The target is a heme NO-binding domain-containing protein from Sphingomonadales.

Target sequence: MKGFIFSELLLFMEEKQSALFVEEVIAAADLPNDAAFSRIGAYPTAYALLLVSAASKLSGIPAAALCEEFGTFLFGRFVVLYPDIMASYASAESMLEHVRGHIHEDMKVLYPDATPPEVTATSEDGDCIVEYRSHRPLAHIAFGLIRGCLEHFGDNRKIEWISRSESGDAATFRIAG

Starting binder sequence: MTEEEKIAKDKAFLKELLKEMEEELKNPEISKKNREALKRMIEIAKKLLKNASSKGGEEYELFKRLIITDRIYGYDN

A model of the two together, with the target as the first chain:
């Protein structure tokens, strides 16, 4: 996982709670790098799980809820950081379909031997069914990202869980309106 | 925004990003996969800076997608 994601996770916690809360989370997580993240550096996904677990324990907010809120926060950050790219999409469904296709192509350019995450979106009578599969247990963050996408486009449909694996590496969502 | 202003903004972004990527290459703890991905991104960024014509817009938009993909996934499979 890239240090950019960790920097955004810490910023999310600071904006939701406080700078003092972030200090307490970092101390409780006791990461090998003392939460020193380079935006371009790569770090174990487990570090994010440790930070979220510590934040959950200290705040009393369930870890799954923090992950979903972080996903929505992170989508808003991409709108701020990459406005031209985000403005190129006309709808949430358009973005979900194009991002899936482009991300897989783009990952093979950067990581030729990679097995990309599997994300598919299909339309059924005004509903959109999203399937998520990855070696990373980040389904709650994916849920939050999609919710942020709907909010950004003014899409009044709701995202719902149809199914999810216990580990969070597989899930099916429904966008229903 | 004018075409000239957009080109200038894109160049400033590329130069800053290139500086950050070249600094990360100096990290001895970076994995082989991430090092090779950084080298590919650096090569693309340098080509875009050299080809500072108005026709570079589509290639630049592709490169911005590569940056986002790398930041979200940072794939280490």
């Amino acid at each position: 996982m890239k240090g950019f994601i960790f920097s955004e996770l810490l910023l999310f916690m600071e904006e939701k709670q406080s700078a003092l809360f972030v200090e307490e989370v970092i101390a409780a997580a006791d990461l090998p790098n003392d939460a020193a993240f380079s935006r371009i550096g790569a770090y174990p996904t487990a570090y994010a799980l440790l930070l979220v677990s510590a934040a959950s324990k200290l705040s009393g907010i369930p870890a799954a809820a923090l992950c979903e809120e972080f996903g929505t926060f992170l989508f808003g950050r991409f709108v701020v950081l990459y406005p031209d790219i985000m403005a190129s999409y006309a709808s949430a469904e358009s973005m979900l379909e194009h991002v899936r296709g482009h991300i897989h192509e783009d990952m093979k350019v950067l990581y030729p031997d990679a097995t990309p995450p599997e994300v598919t979106a299909t339309s059924e009578d005004g509903d959109c069914i999203v399937e998520y599969r990855s070696h990373r247990p980040l389904a709650h963050i994916a849920f939050g990202l999609i919710r942020g996408c709907l909010e950004h486009f003014g899409d009044n449909r709701k995202i719902e869980w149809i199914s999810r694996s216990e580990s969070g590496d597989a899930a099916t969502f429904r966008i229903a309106g | 925004m004018t075409e000239e202003e957009k080109i200038a903004k894109d160049k400033a972004f590329l130069k800053e990003l290139l500086k950050e990527m070249e600094e990360e290459l100096k990290n001895p703890e970076i994995s082989k996969k991430n090092r090779e991905a950084l080298k590919r991104m650096i090569e693309i960024a340098k080509k875009l800076l050299k080809n500072a014509s108005s026709k570079g817009g589509e290639e630049y938009e592709l490169f911005k997608r590569l940056i986002i993909t790398d930041r979200i996934y940072g794939y280490d499979n």

The structures and all effects on binding come from a prediction model, so they are plausible estimates rather than measurements.

Were the binder to take on L66V, the predicted result would be essentially no change in binding. Leu66, in the binder's third helix, packs against the target's Asp106, Val109 and Leu110. Valine reaches the same residues, so a shorter hydrophobic side chain seems sufficient. The starting design remains the running best.

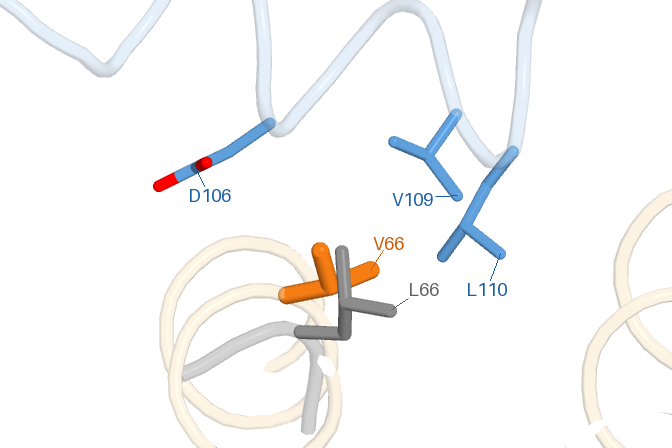
L66V beside target Asp106, Val109 and Leu110, with the old side chain gray, the new one orange and target residues blue. Here and below, any dashes link polar atoms that lie close in one sampled model; the text goes by what most predictions agree on, which may be fewer bonds.

For R40K, the prediction is that binding stays about flat. Arg40, in the binder's second helix, hydrogen-bonds to the backbone of target Leu110 and rests against Pro112. Lysine gives up Pro112 and bonds to the backbone of Val109 instead, apparently an adequate substitute here. The swap is not kept.

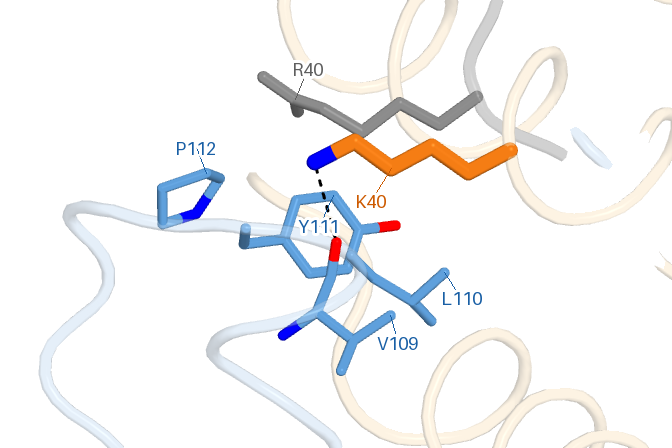
R40K with target Val109, Leu110, Tyr111 and Pro112.

The mutant A37Y+L66M+R71M roughly matches the running best in predicted affinity. In the second helix, Tyr37 keeps alanine's contacts with target Leu110 and Tyr111 and adds Lys2. In the third, Met66 loses target Val109, while Met71 stays on Phe4 but trades arginine's hydrogen bond and packing with Tyr82 for contact with Arg39. Gains and losses may cancel, and none of these swaps carries forward.

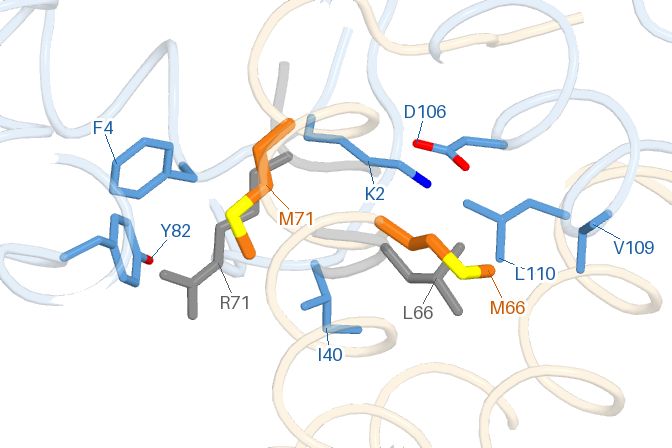
R71M and L66M with target Lys2, Phe4, Tyr82, Asp106, Val109 and Leu110.

The M41L+K64W+D76Q change is about neutral for modelled binding. Leu41 sits on target Leu110 as methionine did. In the third helix, Trp64 gives up lysine's salt bridge to target Asp84 and lies against Tyr82 and Ile85. In the binder's tail, Gln76 exchanges a salt bridge to target Arg136 for hydrogen bonds with Met1, Tyr43 and Thr45. Both salt bridges look replaceable, at least in this combination, but the running best stands.

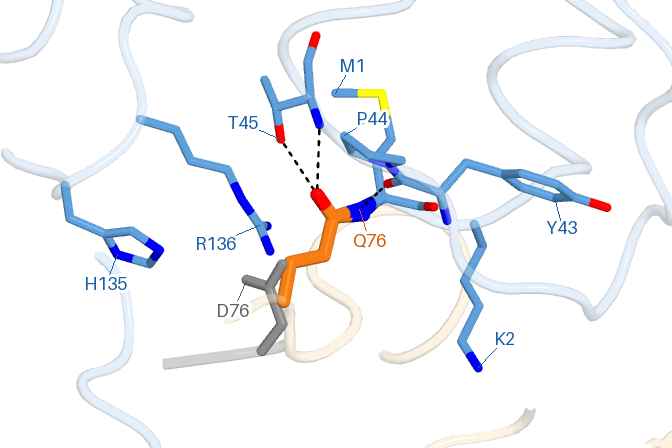
D76Q with target Met1, Tyr43, Thr45 and Arg136.

Y73E is predicted to be roughly neutral for binding. Tyr73, at the end of the binder's third helix, packs against target Ile103, Met107 and Pro117. Glutamate loses Ile103 but forms a salt bridge with Arg136, which may compensate for placing a charge by this hydrophobic patch. Tyrosine stays.

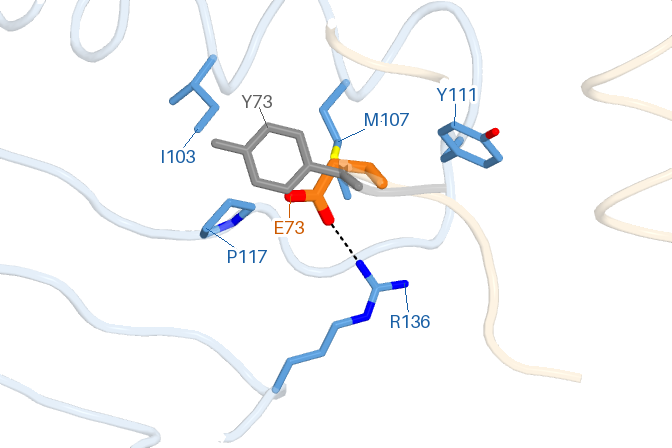
Y73E with target Ile103, Met107, Pro117 and Arg136.

With K64Q, the binder would be expected to bind far better. Glutamine drops the salt bridge to target Asp84, keeps Ile85 and adds packing on Tyr82. Meanwhile binder Lys6 takes over the pairing with Asp84, and binder Ile68 moves from target Ile85 to Phe78. A modest, uncharged side chain may let the helix settle better here. Tryptophan also reached Tyr82, with no net gain in its mutant, so that contact alone is an incomplete explanation. K64Q becomes the running best.

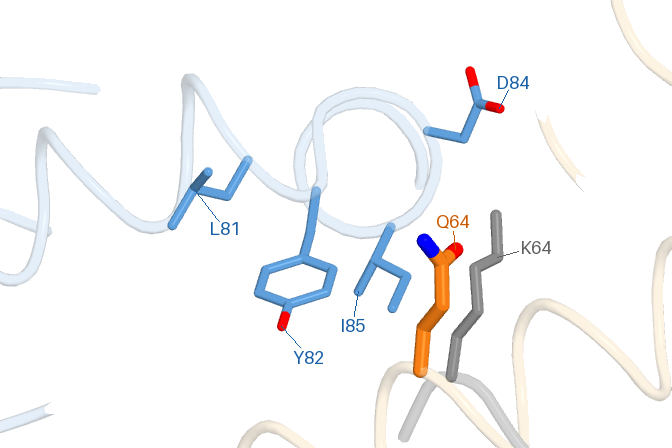
K64Q with target Leu81, Tyr82, Asp84 and Ile85.

The call for Q64R is that predicted binding is sharply down. Where glutamine lay against target Tyr82 and Ile85, arginine leaves the model without a reliable placement for the binder, so there are no new contacts to interpret. Since lysine also fares worse than glutamine, I suspect a long, positively charged side chain suits this spot poorly, despite the target's nearby Asp84. Gln64 stays.

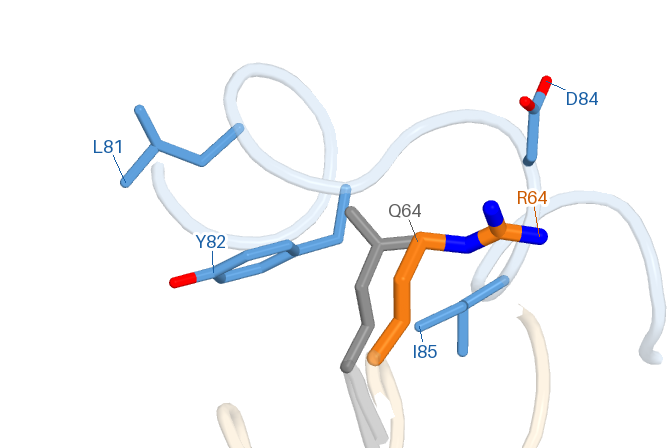
Q64R with target Leu81, Tyr82, Asp84 and Ile85.

For the mutant F13M+E20W+N77M, computed affinity falls far below that of the running best. In the binder's first helix, Phe13 only grazes target Tyr82 and Glu20 forms a salt bridge with Arg39; the terminal Asn77 has no stable partner. Tryptophan cannot make that salt bridge, and replacing Phe13 might disturb the binder's own core. However, the mutant's docking is too uncertain to show a cause, and it is set aside.

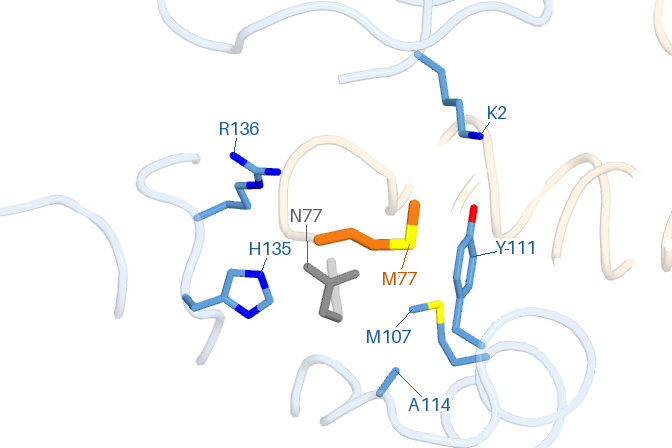
N77M, with the mutant laid onto the earlier design's pose, near target Lys2, Met107, Tyr111, Ala114, His135 and Arg136.

The E24I+Y75W+D76S change hurts predicted binding. Ile24, in the first helix, keeps target Ile40 but loses Gly41. In the tail, Tyr75 only brushed target Met1 and Arg136, whereas tryptophan nestles among Ile5, Leu138, Ile141, Ala142 and Leu145. Ser76 touches target Pro117 and has no salt bridge to Arg136. The whole binder shifts, separating its Lys6 from target Asp84 and its Gln64 from Tyr82. The new hydrophobic contacts apparently fail to repay those losses, and the swaps are dropped.

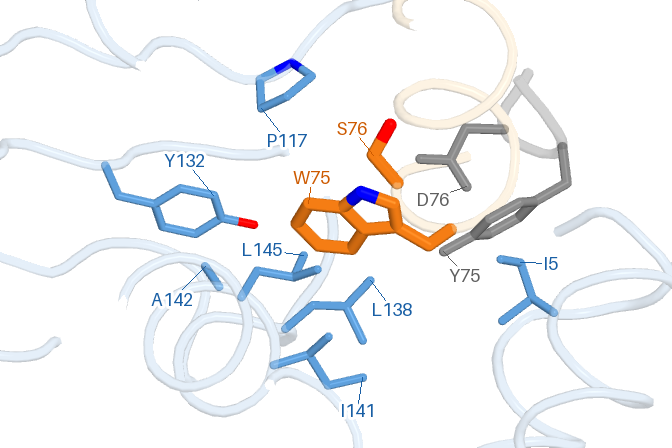
Y75W and D76S, with the old binder laid onto the new pose, among target Ile5, Pro117, Leu138, Ile141, Ala142 and Leu145.

Y75R comes out about neutral for predicted binding. Arginine packs on target Tyr111 in place of tyrosine's glancing contacts with Met1 and Arg136. With the tail so lightly engaged at this position, there is probably little to lose. The running best is unchanged.

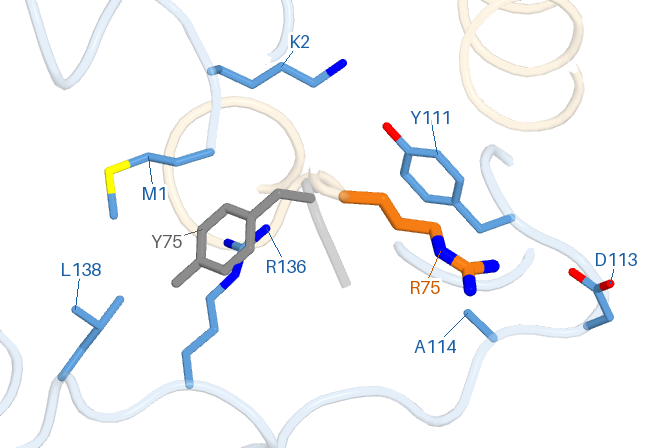
Y75R with target Met1, Tyr111 and Arg136.

Were the binder to take on E58K+I68L+Y73F, the predicted result would be a large improvement in binding. All three lie in the third helix. Position 58 has no lasting target contact with either side chain. Leu68 keeps target Phe78 and Tyr82 and adds Ile85, while Phe73 holds Ile103, Met107 and Pro117 without tyrosine's hydroxyl. Elsewhere, binder Arg65 gains packing on target Ile85 and a salt bridge to Glu105, and binder Lys33 meets target Tyr111. A closer hydrophobic fit is a plausible reason, though no swap can be credited individually. All three carry into the new running best.

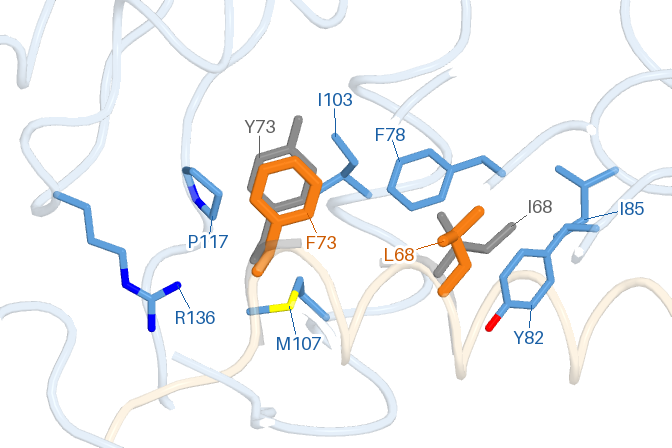
Y73F and I68L with target Phe78, Tyr82, Ile85, Ile103, Met107 and Pro117.

For R65T+L68M+D70W, the model has binding down steeply. In the third helix, Arg65 hydrogen-bonds to target His102 and forms salt bridges with Glu105 and Asp106; threonine retains only the packing on Ile85. Met68 loses target Ile85. Trp70 still hydrogen-bonds to target Tyr111 and reaches Ile40, but forfeits aspartate's salt bridge to Lys2. Stripping out these charge pairs is a likely cost, although the swaps cannot be separated. None is kept.

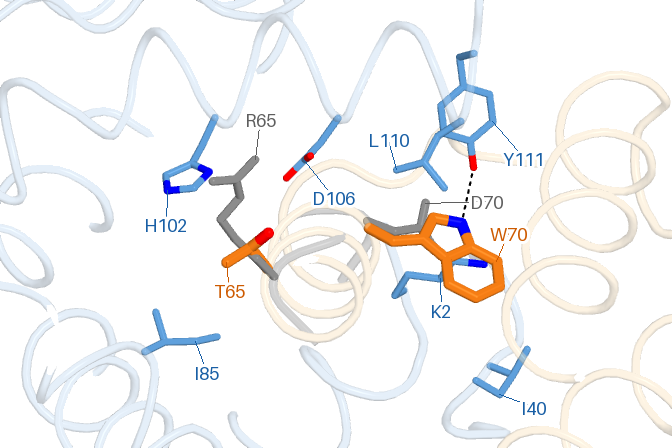
D70W and R65T with target Lys2, Ile40, Ile85, His102, Asp106, Leu110 and Tyr111.

The mutant L66D has much lower predicted affinity than the running best. Aspartate abandons leucine's packing on target Asp106, Val109 and Leu110 and puts a negative charge next to Asp106. The neighbouring binder Arg65 also loses its hydrogen bond to target His102. Valine and methionine were tolerated earlier, which suggests that this position needs hydrophobic character more than an exact shape. Leu66 stays.

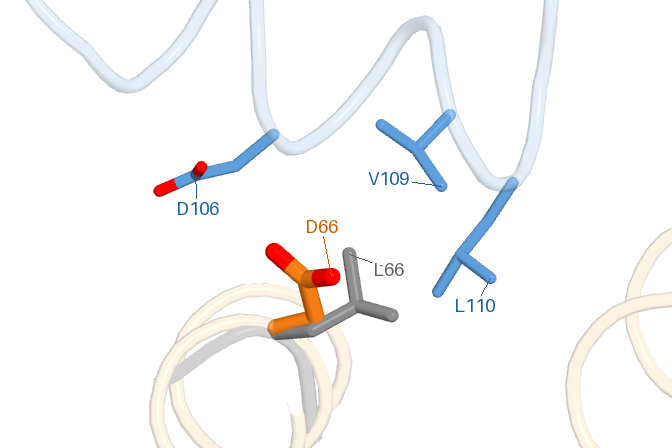
L66D with target Asp106, Val109 and Leu110.

The E24R+L38S+Y75E change badly hurts modelled binding. Arg24 hydrogen-bonds to the backbone of target Ile40 but brings positive charge close to Lys2. Ser38, in the second helix, loses leucine's faint contact with target Ile40 and may weaken the binder's core. In the running best, Tyr75 now packs on target Met107, Tyr111, Ala114 and His135 and hydrogen-bonds to the Thr115 backbone; glutamate keeps only Tyr111. There seems to be more to lose here than when arginine was tried, but any of the swaps could contribute. The mutant is discarded.

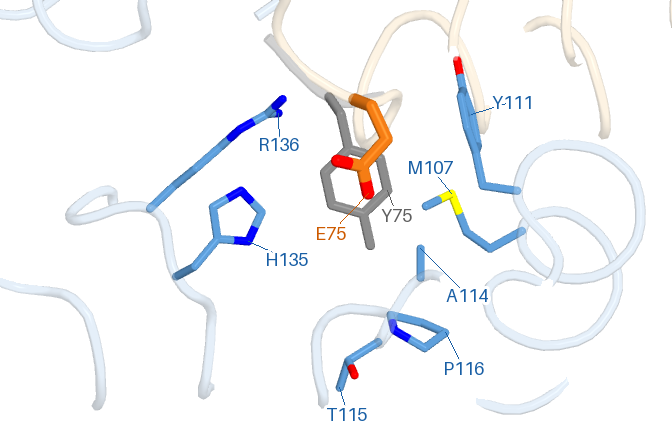
Y75E with target Met107, Tyr111, Ala114, Thr115 and His135.

R40K, made on the current running best, is unfavorable for predicted binding. As before, lysine bonds to the backbone of target Val109, giving up arginine's contacts with Leu110 and Pro112. This time binder Lys33 also loses target Tyr111, binder Gly74 loses its backbone hydrogen bond to Arg136, and binder Tyr75 slips off Met107. A swap that was harmless earlier may matter once more of the interface depends on it. Arg40 stays.

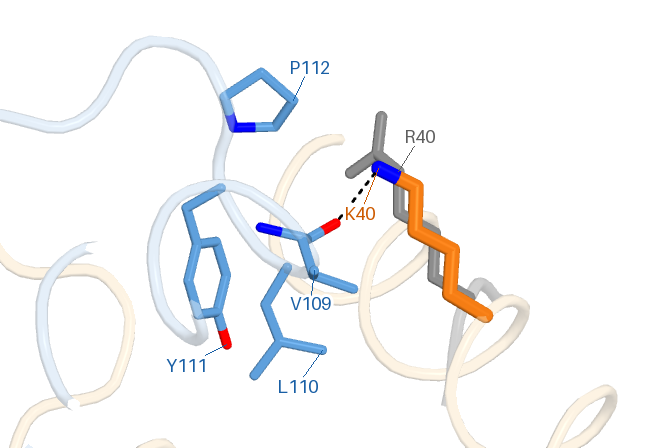
R40K with target Val109, Leu110, Tyr111 and Pro112.

The best design overall carries E58K+K64Q+I68L+Y73F. It is predicted to bind far better than the starting design, with a confidently modelled interface.

Final binder sequence: MTEEEKIAKDKAFLKELLKEMEEELKNPEISKKNREALKRMIEIAKKLLKNASSKGGKEYELFQRLILTDRIFGYDN

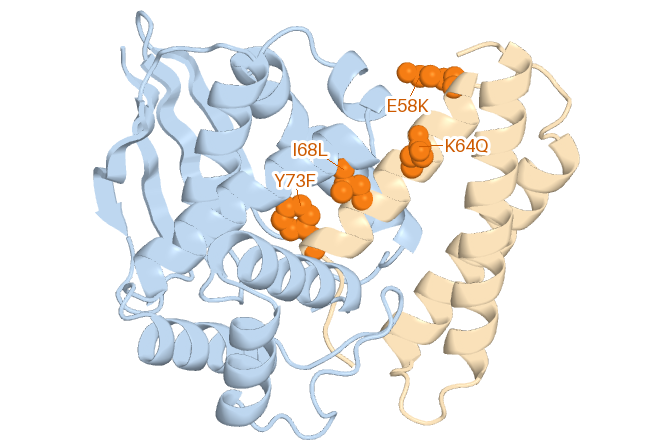
The whole final complex, with the target pale blue, the binder pale orange and the side chains that differ from the start as orange spheres.

For this target, the predictions favor a binder whose third helix lays hydrophobic side chains along the site: leucine at 68 against target Phe78, Tyr82 and Ile85, phenylalanine at 73 against Ile103, Met107 and Pro117, and leucine or a similar residue at 66 against Val109 and Leu110. The evidence for 68 and 73 comes from a combined mutant. The clearest single preference is for neutral glutamine at 64, beside target Tyr82 and Ile85.

Around that core, the models favor keeping binder Arg65 by target Glu105 and Asp106, Asp70 by Lys2, and Tyr75 against Met107 and Tyr111, though the losses there all come from combined swaps. Binder Arg40 is preferred over lysine along target Leu110 and Pro112 in the final setting. The predictions argue against positive charge at 64, an acidic residue at 66, and extra hydrophobic contact in the tail that comes with a shift of the whole binder.